Substitutions in a nanobody against a DUF1934 protein

The target is a DUF1934 domain-containing protein from Gorillibacterium.

Target sequence: MNNKNKVKLTLNSCSNEETICLTYLADRYVKGVNQYFRYTEVEGTGRTVTLLKVGPEEIRVIRQGDIESEQTFAVGEFRPGFYRTEQGTLQLSTQTSLVSVHLEEGLGTVEWAYEMHLAGEFVGKYQLAVLIEEAGLC

Starting nanobody, numbered sequentially rather than by an antibody scheme: QVQLVESGGALVQPGGSLRLSCAASGFNLRYGVSRWYRQAPGKEREWVAGMLGFSPATSYEDSVKGRFTISRDDARNTVYLQMNSLKPEDTAVYYCNVLGRGNYWGQGTQVTVSS

Backbone model:
């Protein structure tokens, strides 16, 4: 099933009663057991295309543009990644404690939680939730 | 040369609110990790909150969750810490920290919570 759909992504950083909420229009497509969501982040004059790859037990986030990065989230040992800008490349590693995927026909929720290290230094514990809905809610 | 300048520290009553600012120059905050630390008298410096520059993810130390919010204004290249429901135990010098190609610290700003 490789049909492309438009969906609305709402990304929440859920670590407090306060939530940072960002909404994007994304292209959805399926390849094998994985669902892919591609969207563009625009901040000021910057542009980054993000590909969110959602597998049954693994999330991969790939970013391309003025920021390039790759991170893999699967429960277990630290996974390597990178974060690259015009100012250089930083090595990332993530240790994921939760991956929760509840999607029907590409709609629903995806959540993951992890500890991140940047250049070997602990930089925090994070939790993200993505709500995926039909496009057309203007 | 990277510089971080904190501001907003003040004396405030318990239950009050403050907003700390950290203006960065010489480094684009989207390209690293912004963090807030604090150090109370006689104690070790402790991590308070963090925000990734390359994703919307934020992280908080347990004792401030629900009361503190880290945020960023990319146009001003400034990171903020909104502190609500302040308690006497929040009294500390608060430091801005940015981790990128280097590890950079601000000078600190004093927050005092006292009746």
């Amino acid at each position: 099933m490789n049909n492309k759909n438009k969906v609305k992504l709402t990304l929440n950083s859920c670590s407090n009663e306060e939530t940072i909420c960002l909404t994007y229009l994304a292209d959805r497509y399926v390849k094998g057991v994985n669902q892919y969501f591609r969207y563009t982040e625009v901040e000021g004059t910057g542009r980054t295309v993000t590909l969110l790859k959602v597998g049954p037990e693994e999330i991969r986030v790939i970013r391309q543009g003025d920021i390039e990065s790759e991170q893999t989230f699967a429960v277990g040992e630290f996974r390597p990644g990178f974060y690259r800008t015009e100012q250089g490349t930083l090595q990332l590693s993530t240790q994921t404690s939760l991956v929760s995927v509840h999607l029907e026909e590409g709609l629903g929720t995806v959540e993951w939680a992890y500890e991140m290290h940047l250049a070997g230094e602990f930089v925090g514990k994070y939790q993200l939730a993505v709500l995926i809905e039909e496009a057309g809610l203007c | 040369q990277v510089q971080l300048v904190e501001s907003g520290g003040a004396l405030v009553q318990p239950g009050g609110s403050l907003r700390l600012s950290c203006a960065a120059s010489g480094f684009n905050l989207r390209y690293g990790v912004s963090r807030w630390y604090r150090q109370a008298p006689g104690k070790e410096r402790e991590w308070v909150a963090g925000m990734l520059g390359f994703s919307p993810a934020t992280s908080y130390e347990d004792s401030v969750k629900g009361r503190f919010t880290i945020s960023r204004d990319d146009a001003r290249n400034t990171v903020y810490l909104q502190m609500n429901s302040l308690k006497p135990e929040d009294t500390a010098v608060y430091y801005c920290n940015v981790l990128g190609r280097g590890n950079y610290w601000g000078q600190g700003t004093q927050v005092t919570v006292s009746s």

All structures and binding outcomes here are computed predictions, not measurements.

Is binding impaired by Ser59→Glu/Gly100→Met? Yes, predicted binding is severely impaired. In the parent, CDR2's Ser59 lies against target Gly124, Lys125 and Tyr126 and hydrogen-bonds to the Lys125 backbone, while CDR3's Gly100 grazes target Leu90. The mutant cannot be placed reliably, so crowding by either longer side chain is only a guess.

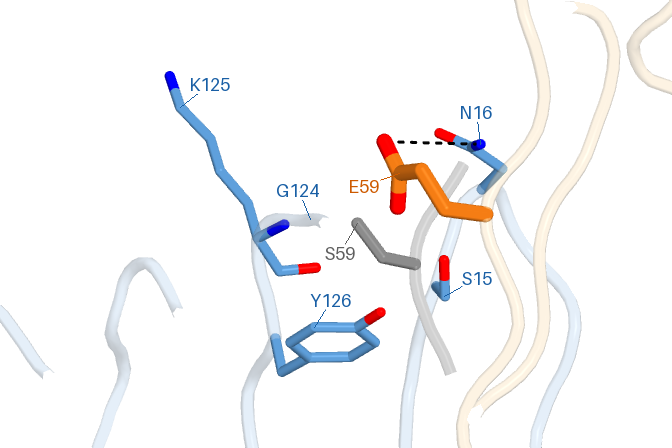
Ser59→Glu near target Gly124, Lys125 and Tyr126, with the old side chain gray, the new one orange and target residues blue. These views use one predicted model apiece and draw its polar contacts as dashes; a bond that most other predictions lack is treated as absent in the text.

Does Leu52→Trp improve or worsen binding? It worsens it in the model. Leu52 in CDR2 rests on target Met116 and Tyr126. With tryptophan no dependable binding arrangement emerges, suggesting that its double ring is too bulky here.

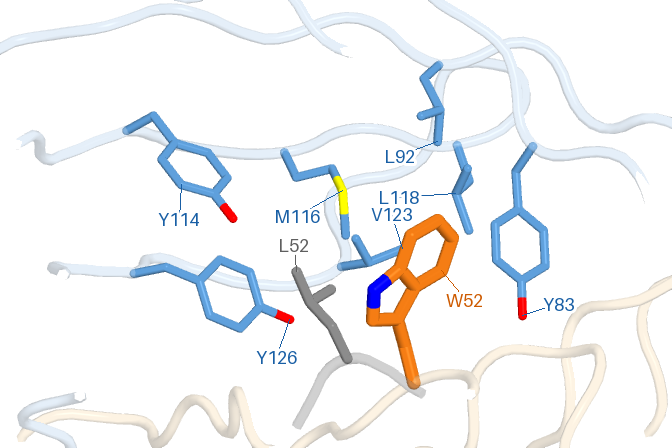
Leu52→Trp near target Met116 and Tyr126.

How does Pro56→Thr/Gly100→Ala stack up against the parent? Roughly level in predicted binding. In CDR2, proline's contact with target Leu22 gives way to threonine's light brush with Ile20 and Leu22. Ala100, like glycine, hardly reaches target Leu90. Both changes seem tolerated, but neither is kept.

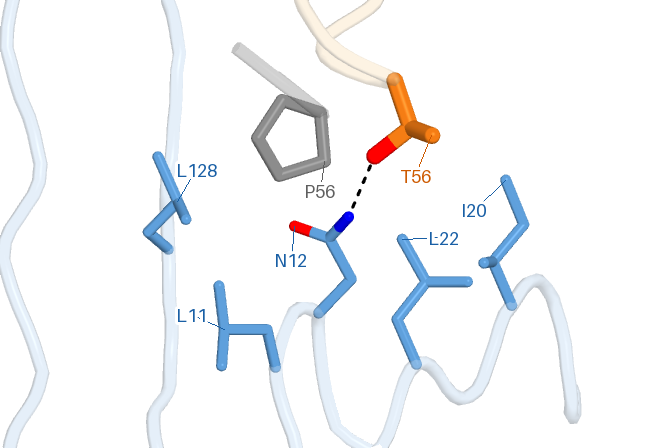
Pro56→Thr near target Ile20 and Leu22.

How would binding shift with Arg30→Tyr/Leu52→Ile? It is not expected to shift much. CDR1's Arg30 loses its salt bridge to target Asp66 and its backbone hydrogen bond to Tyr83, and tyrosine meets target Glu43 and Ile67 instead. Binder Tyr31 takes over the bond to Tyr83, perhaps compensating, while Ile52 keeps leucine's partners. The parent stays.

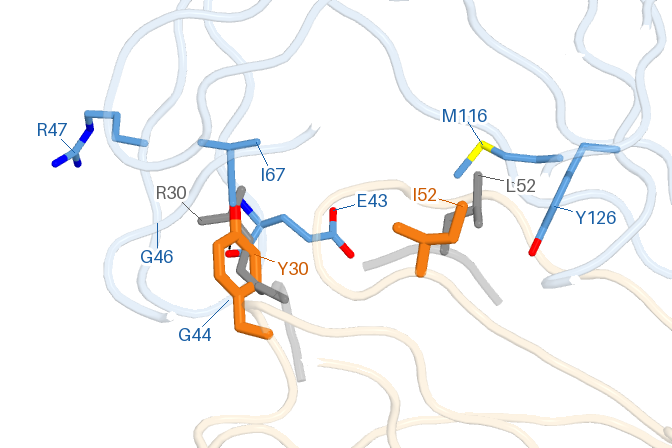
Arg30→Tyr/Leu52→Ile with target Glu43, Ile67, Met116 and Tyr126.

Is Val33→Ile favourable or unfavourable for binding? Unfavourable, by prediction. Val33 in CDR1 sits against target Val123, and the mutant has no trustworthy placement. This hydrophobic contact may leave no room for an extra carbon.

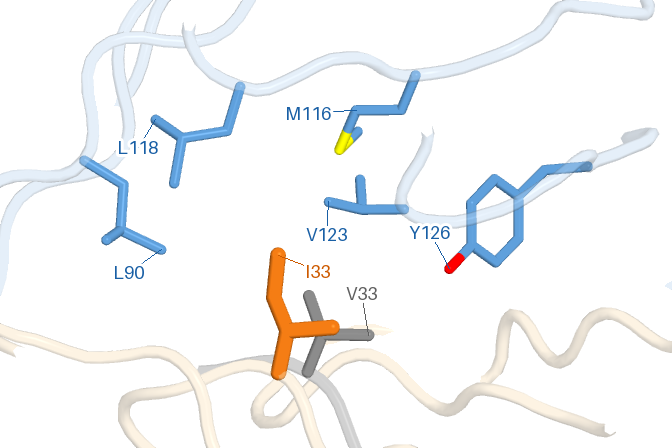
Val33→Ile near target Leu118 and Val123.

Is binding impaired by Tyr31→Ser/Arg101→His? Not at all; it is predicted to be enhanced, and this mutant becomes the parent. Tyr31 in CDR1 touches target Ile67, Thr85, Glu86 and Gln87, whereas serine keeps only Thr85. In CDR3, arginine meets just target Gln87, but histidine lies along Gln87, Gly88, Thr89 and Leu90. A compact ring may suit that strand, although either substitution could be responsible.

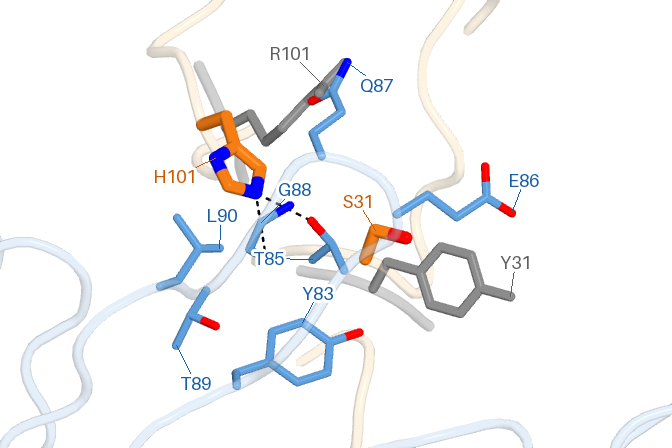
Tyr31→Ser/Arg101→His with the target stretch from Thr85 to Leu90.

Can you tell whether Ser31→His/Ser59→Asn improves or worsens binding? It worsens modelled binding. His31 exchanges serine's contact with target Thr85 for packing and a backbone hydrogen bond with Tyr83. Asn59 still touches target Tyr126 but loses Gly124 and the bond to the Lys125 backbone, a plausible though unproven cause.

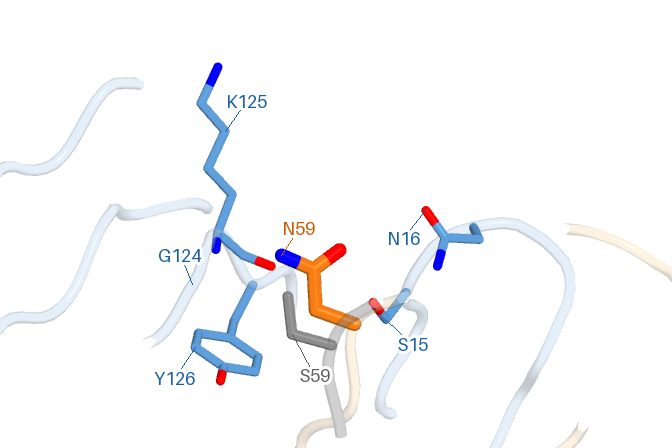
Ser59→Asn near target Gly124, Lys125 and Tyr126.

How does Leu52→Phe/Phe54→Tyr compare with the parent? Far behind it in predicted binding. Phe54 in CDR2 nestles among target Ile67, Tyr83, Leu92 and Met116, with a backbone hydrogen bond to Arg63. Tyr54 contacts only target Glu43 and Ile67, while Phe52 leaves target Tyr126 and sits on Tyr83, Leu92 and Met116. Binder Arg30 also loses its salt bridge. The new ring at 52 may displace its neighbour, or the hydroxyl at 54 may suit this hydrophobic patch poorly.

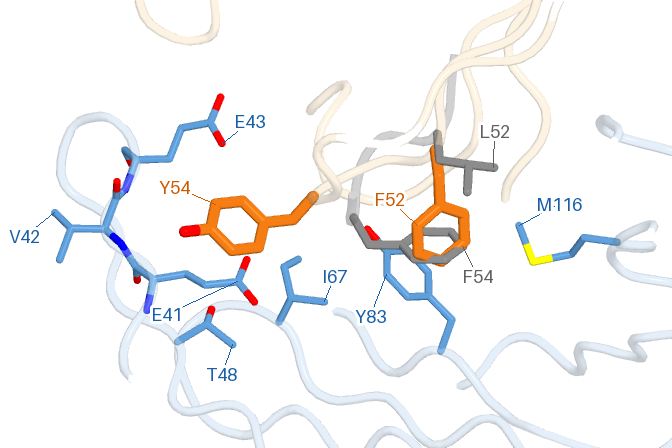
Leu52→Phe/Phe54→Tyr with target Glu43, Ile67, Tyr83 and Met116.

How would binding shift if the nanobody took on Leu52→Arg/Gly100→Ala? It would be expected to weaken. Arg52 retains target Met116 and Tyr126, Ala100 skims target Leu90 and Ala119, and binder Lys65 loses touch with target Asn16. Since Ala100 is tolerated in an earlier pair, the likelier cost is placing arginine's charge on a hydrophobic surface.

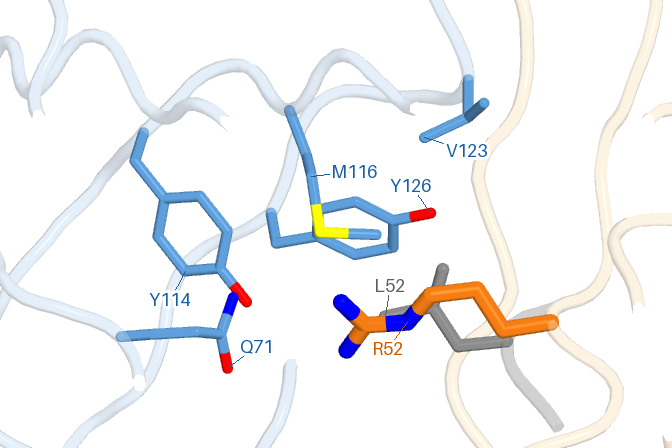
Leu52→Arg near target Met116 and Tyr126.

Is Leu52→Met/Gly100→Arg favourable or unfavourable? Strongly unfavourable in the prediction. No reliable complex forms, so contacts cannot explain the result. Flexible methionine might fit target Met116 and Tyr126 less well than leucine, or arginine might crowd target Leu90.

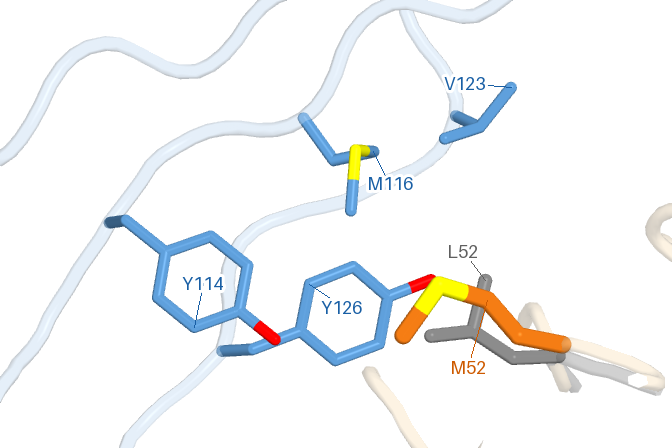
Leu52→Met near target Met116, Val123 and Tyr126.

Does Phe54→Trp impair binding? No, computed binding is enhanced, and Trp54 is carried forward. Tryptophan keeps the backbone hydrogen bond to target Arg63 and the same packing partners, Ile67, Tyr83, Leu92 and Met116. Its larger ring probably fills this patch more completely, and the gain comes despite binder Lys65 losing contact with target Asn16.

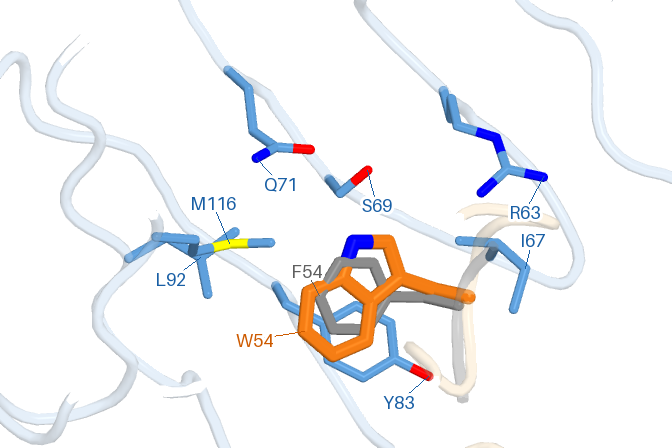
Phe54→Trp with target Arg63, Ile67, Tyr83, Leu92 and Met116.

Does Ser31→His/Arg35→Ser improve or worsen binding? It is predicted to worsen it. His31 turns serine's faint contacts into a hydrogen bond to target Tyr83 and packing against Thr85. However, Ser35 in CDR1 cannot replace arginine's salt bridge to target Glu121 or its hydrogen bond to the Phe122 backbone, and binder Gly66 loses its backbone bond to target Asn16. Removing arginine is a plausible cause, but His31 has now appeared in two losing mutants and may contribute.

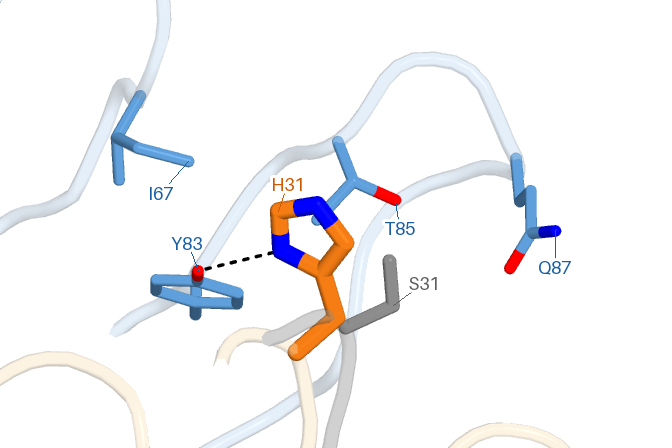
Ser31→His near target Tyr83 and Thr85.

How does Trp54→Phe/His101→Leu stack up against the parent? Behind it in modelled binding. Phe54 loses target Ile67, and Leu101 keeps target Gln87 and Leu90 but gives up Gly88 and histidine's hydrogen bond to Thr85. Binder Tyr60 also parts from target Ser15. Undoing the beneficial tryptophan probably explains at least some of the decline.

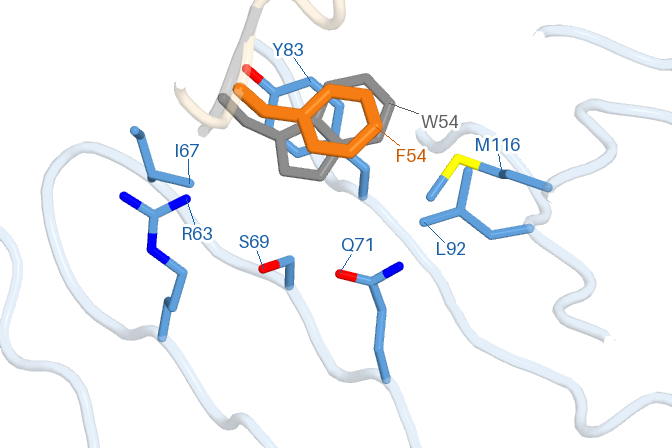
Trp54→Phe with target Ile67, Tyr83, Leu92 and Met116.

What would Ser55→Tyr/Ser59→Gln do to binding? It is predicted to weaken it greatly. In CDR2, Tyr55 reaches target Leu128, whereas serine only grazes Arg63. Gln59 keeps the bond to target Lys125 but loses Tyr126. Elsewhere, hydrogen bonds from binder Arg35 to target Phe122 and from binder Gly66 to target Asn16 disappear, suggesting that the added bulk shifts the wider interface.

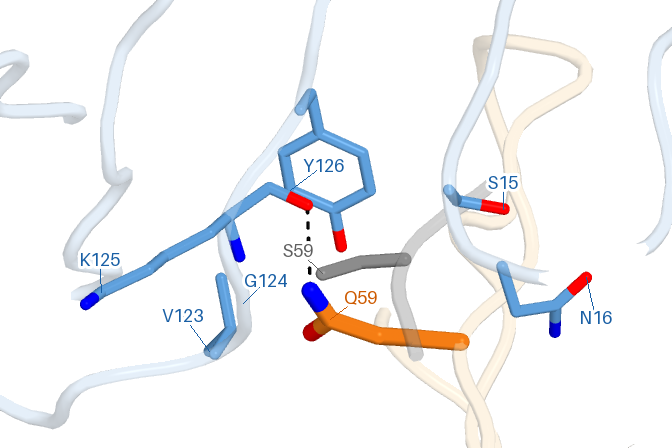
Ser59→Gln near target Asn16, Lys125 and Tyr126.

Is Pro56→Val/Leu99→Ile favourable or unfavourable? Neither; it looks neutral in the model, and the parent stays. Val56 touches target Ile20 as well as Leu22, while Ile99 in CDR3 keeps target Glu121 but loses Leu118. The hydrophobic gain and loss may cancel, or both may matter little.

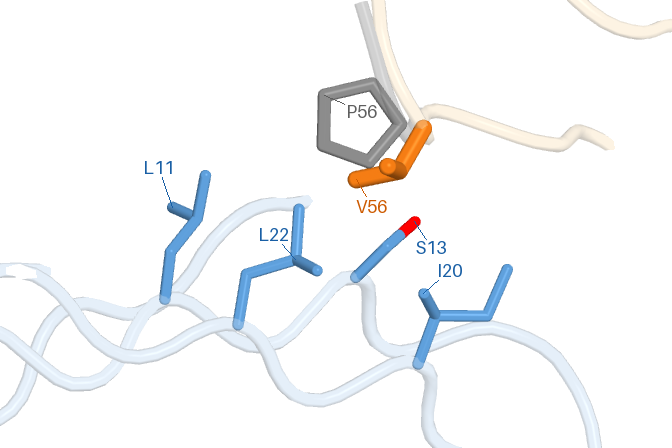
Pro56→Val near target Ile20 and Leu22.

Is binding impaired by Gly50→Ile/His101→Leu? No, predicted binding is enhanced, and this mutant becomes the parent. Gly50 in CDR2 scarcely reaches target Tyr126, whereas isoleucine presses against Phe122 and Val123. Leu101 keeps target Gln87, Gly88 and Leu90 but loses the hydrogen bond to Thr85. Because Leu101 also occurs in a losing mutant, new hydrophobic packing by Ile50 is the likelier explanation, though it is not tested alone.

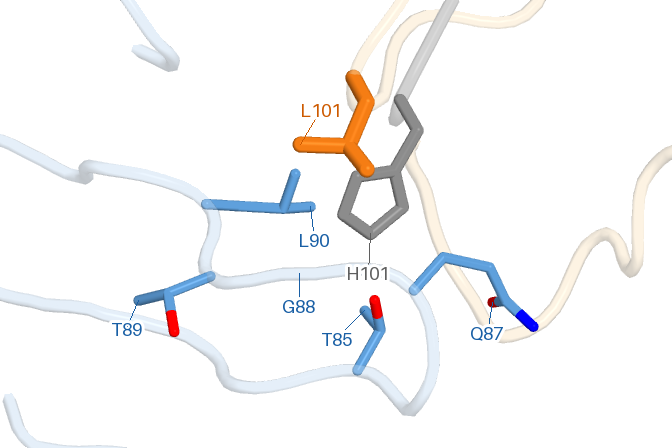
His101→Leu near target Thr85, Gln87, Gly88 and Leu90.

Does Ala57→Val/Gly102→Asn improve or worsen binding? Neither; computed binding is about the same, and the substitutions are not kept. Val57 in CDR2 adds target Ser13 to alanine's contact with Tyr126, without evident benefit. Position 102 in CDR3 makes no lasting target contact before or after.

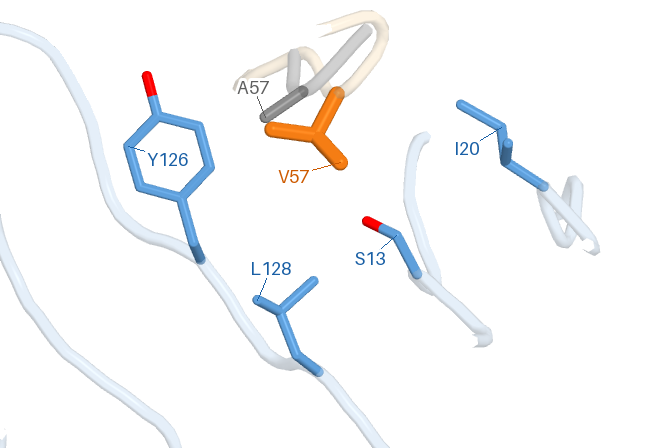
Ala57→Val near target Ser13 and Tyr126.

The best design overall carries Tyr31→Ser/Gly50→Ile/Phe54→Trp/Arg101→Leu. It has a confidently modelled interface and is predicted to bind far better than the starting nanobody.

Final sequence: QVQLVESGGALVQPGGSLRLSCAASGFNLRSGVSRWYRQAPGKEREWVAIMLGWSPATSYEDSVKGRFTISRDDARNTVYLQMNSLKPEDTAVYYCNVLGLGNYWGQGTQVTVSS

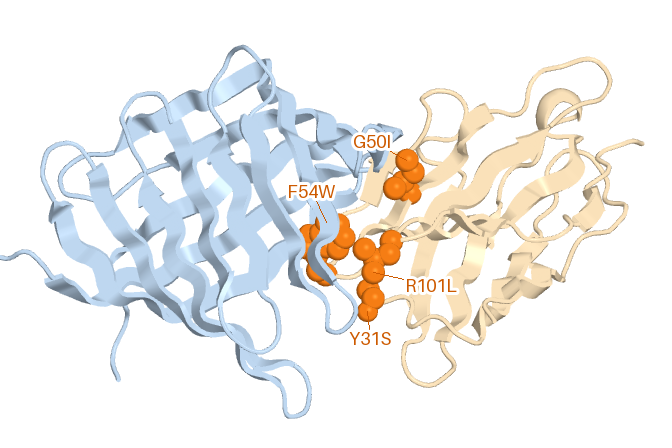
The final complex, with the target pale blue, the binder pale orange and side chains that differ from the start as orange spheres.

Against this target, the predictions favour well-fitted hydrophobic side chains in CDR2. The clearest preference is tryptophan at binder position 54, against target Ile67, Tyr83, Leu92 and Met116. Position 52 suits leucine, or possibly isoleucine, against target Met116 and Tyr126, and CDR1 position 33 suits valine against target Val123. Support from paired substitutions only extends to binder Ile50 on target Phe122 and Val123, a small Ser31, and histidine or leucine at 101 along target Gln87 to Leu90.

The predictions also favour keeping the binder's polar anchors: Arg35, which engages target Glu121 and the Phe122 backbone, Ser59 on the target Lys125 backbone, and the framework's backbone bonds to target Asn16. Binder positions 56, 57, 99 and 102 tolerate the modest changes tried. Tryptophan at 52 and isoleucine at 33 are best avoided. With less certainty, since each was changed alongside another residue, so are phenylalanine, arginine or methionine at 52, tyrosine at 54 or 55, histidine at 31, and longer side chains than serine at 59 or alanine at 100.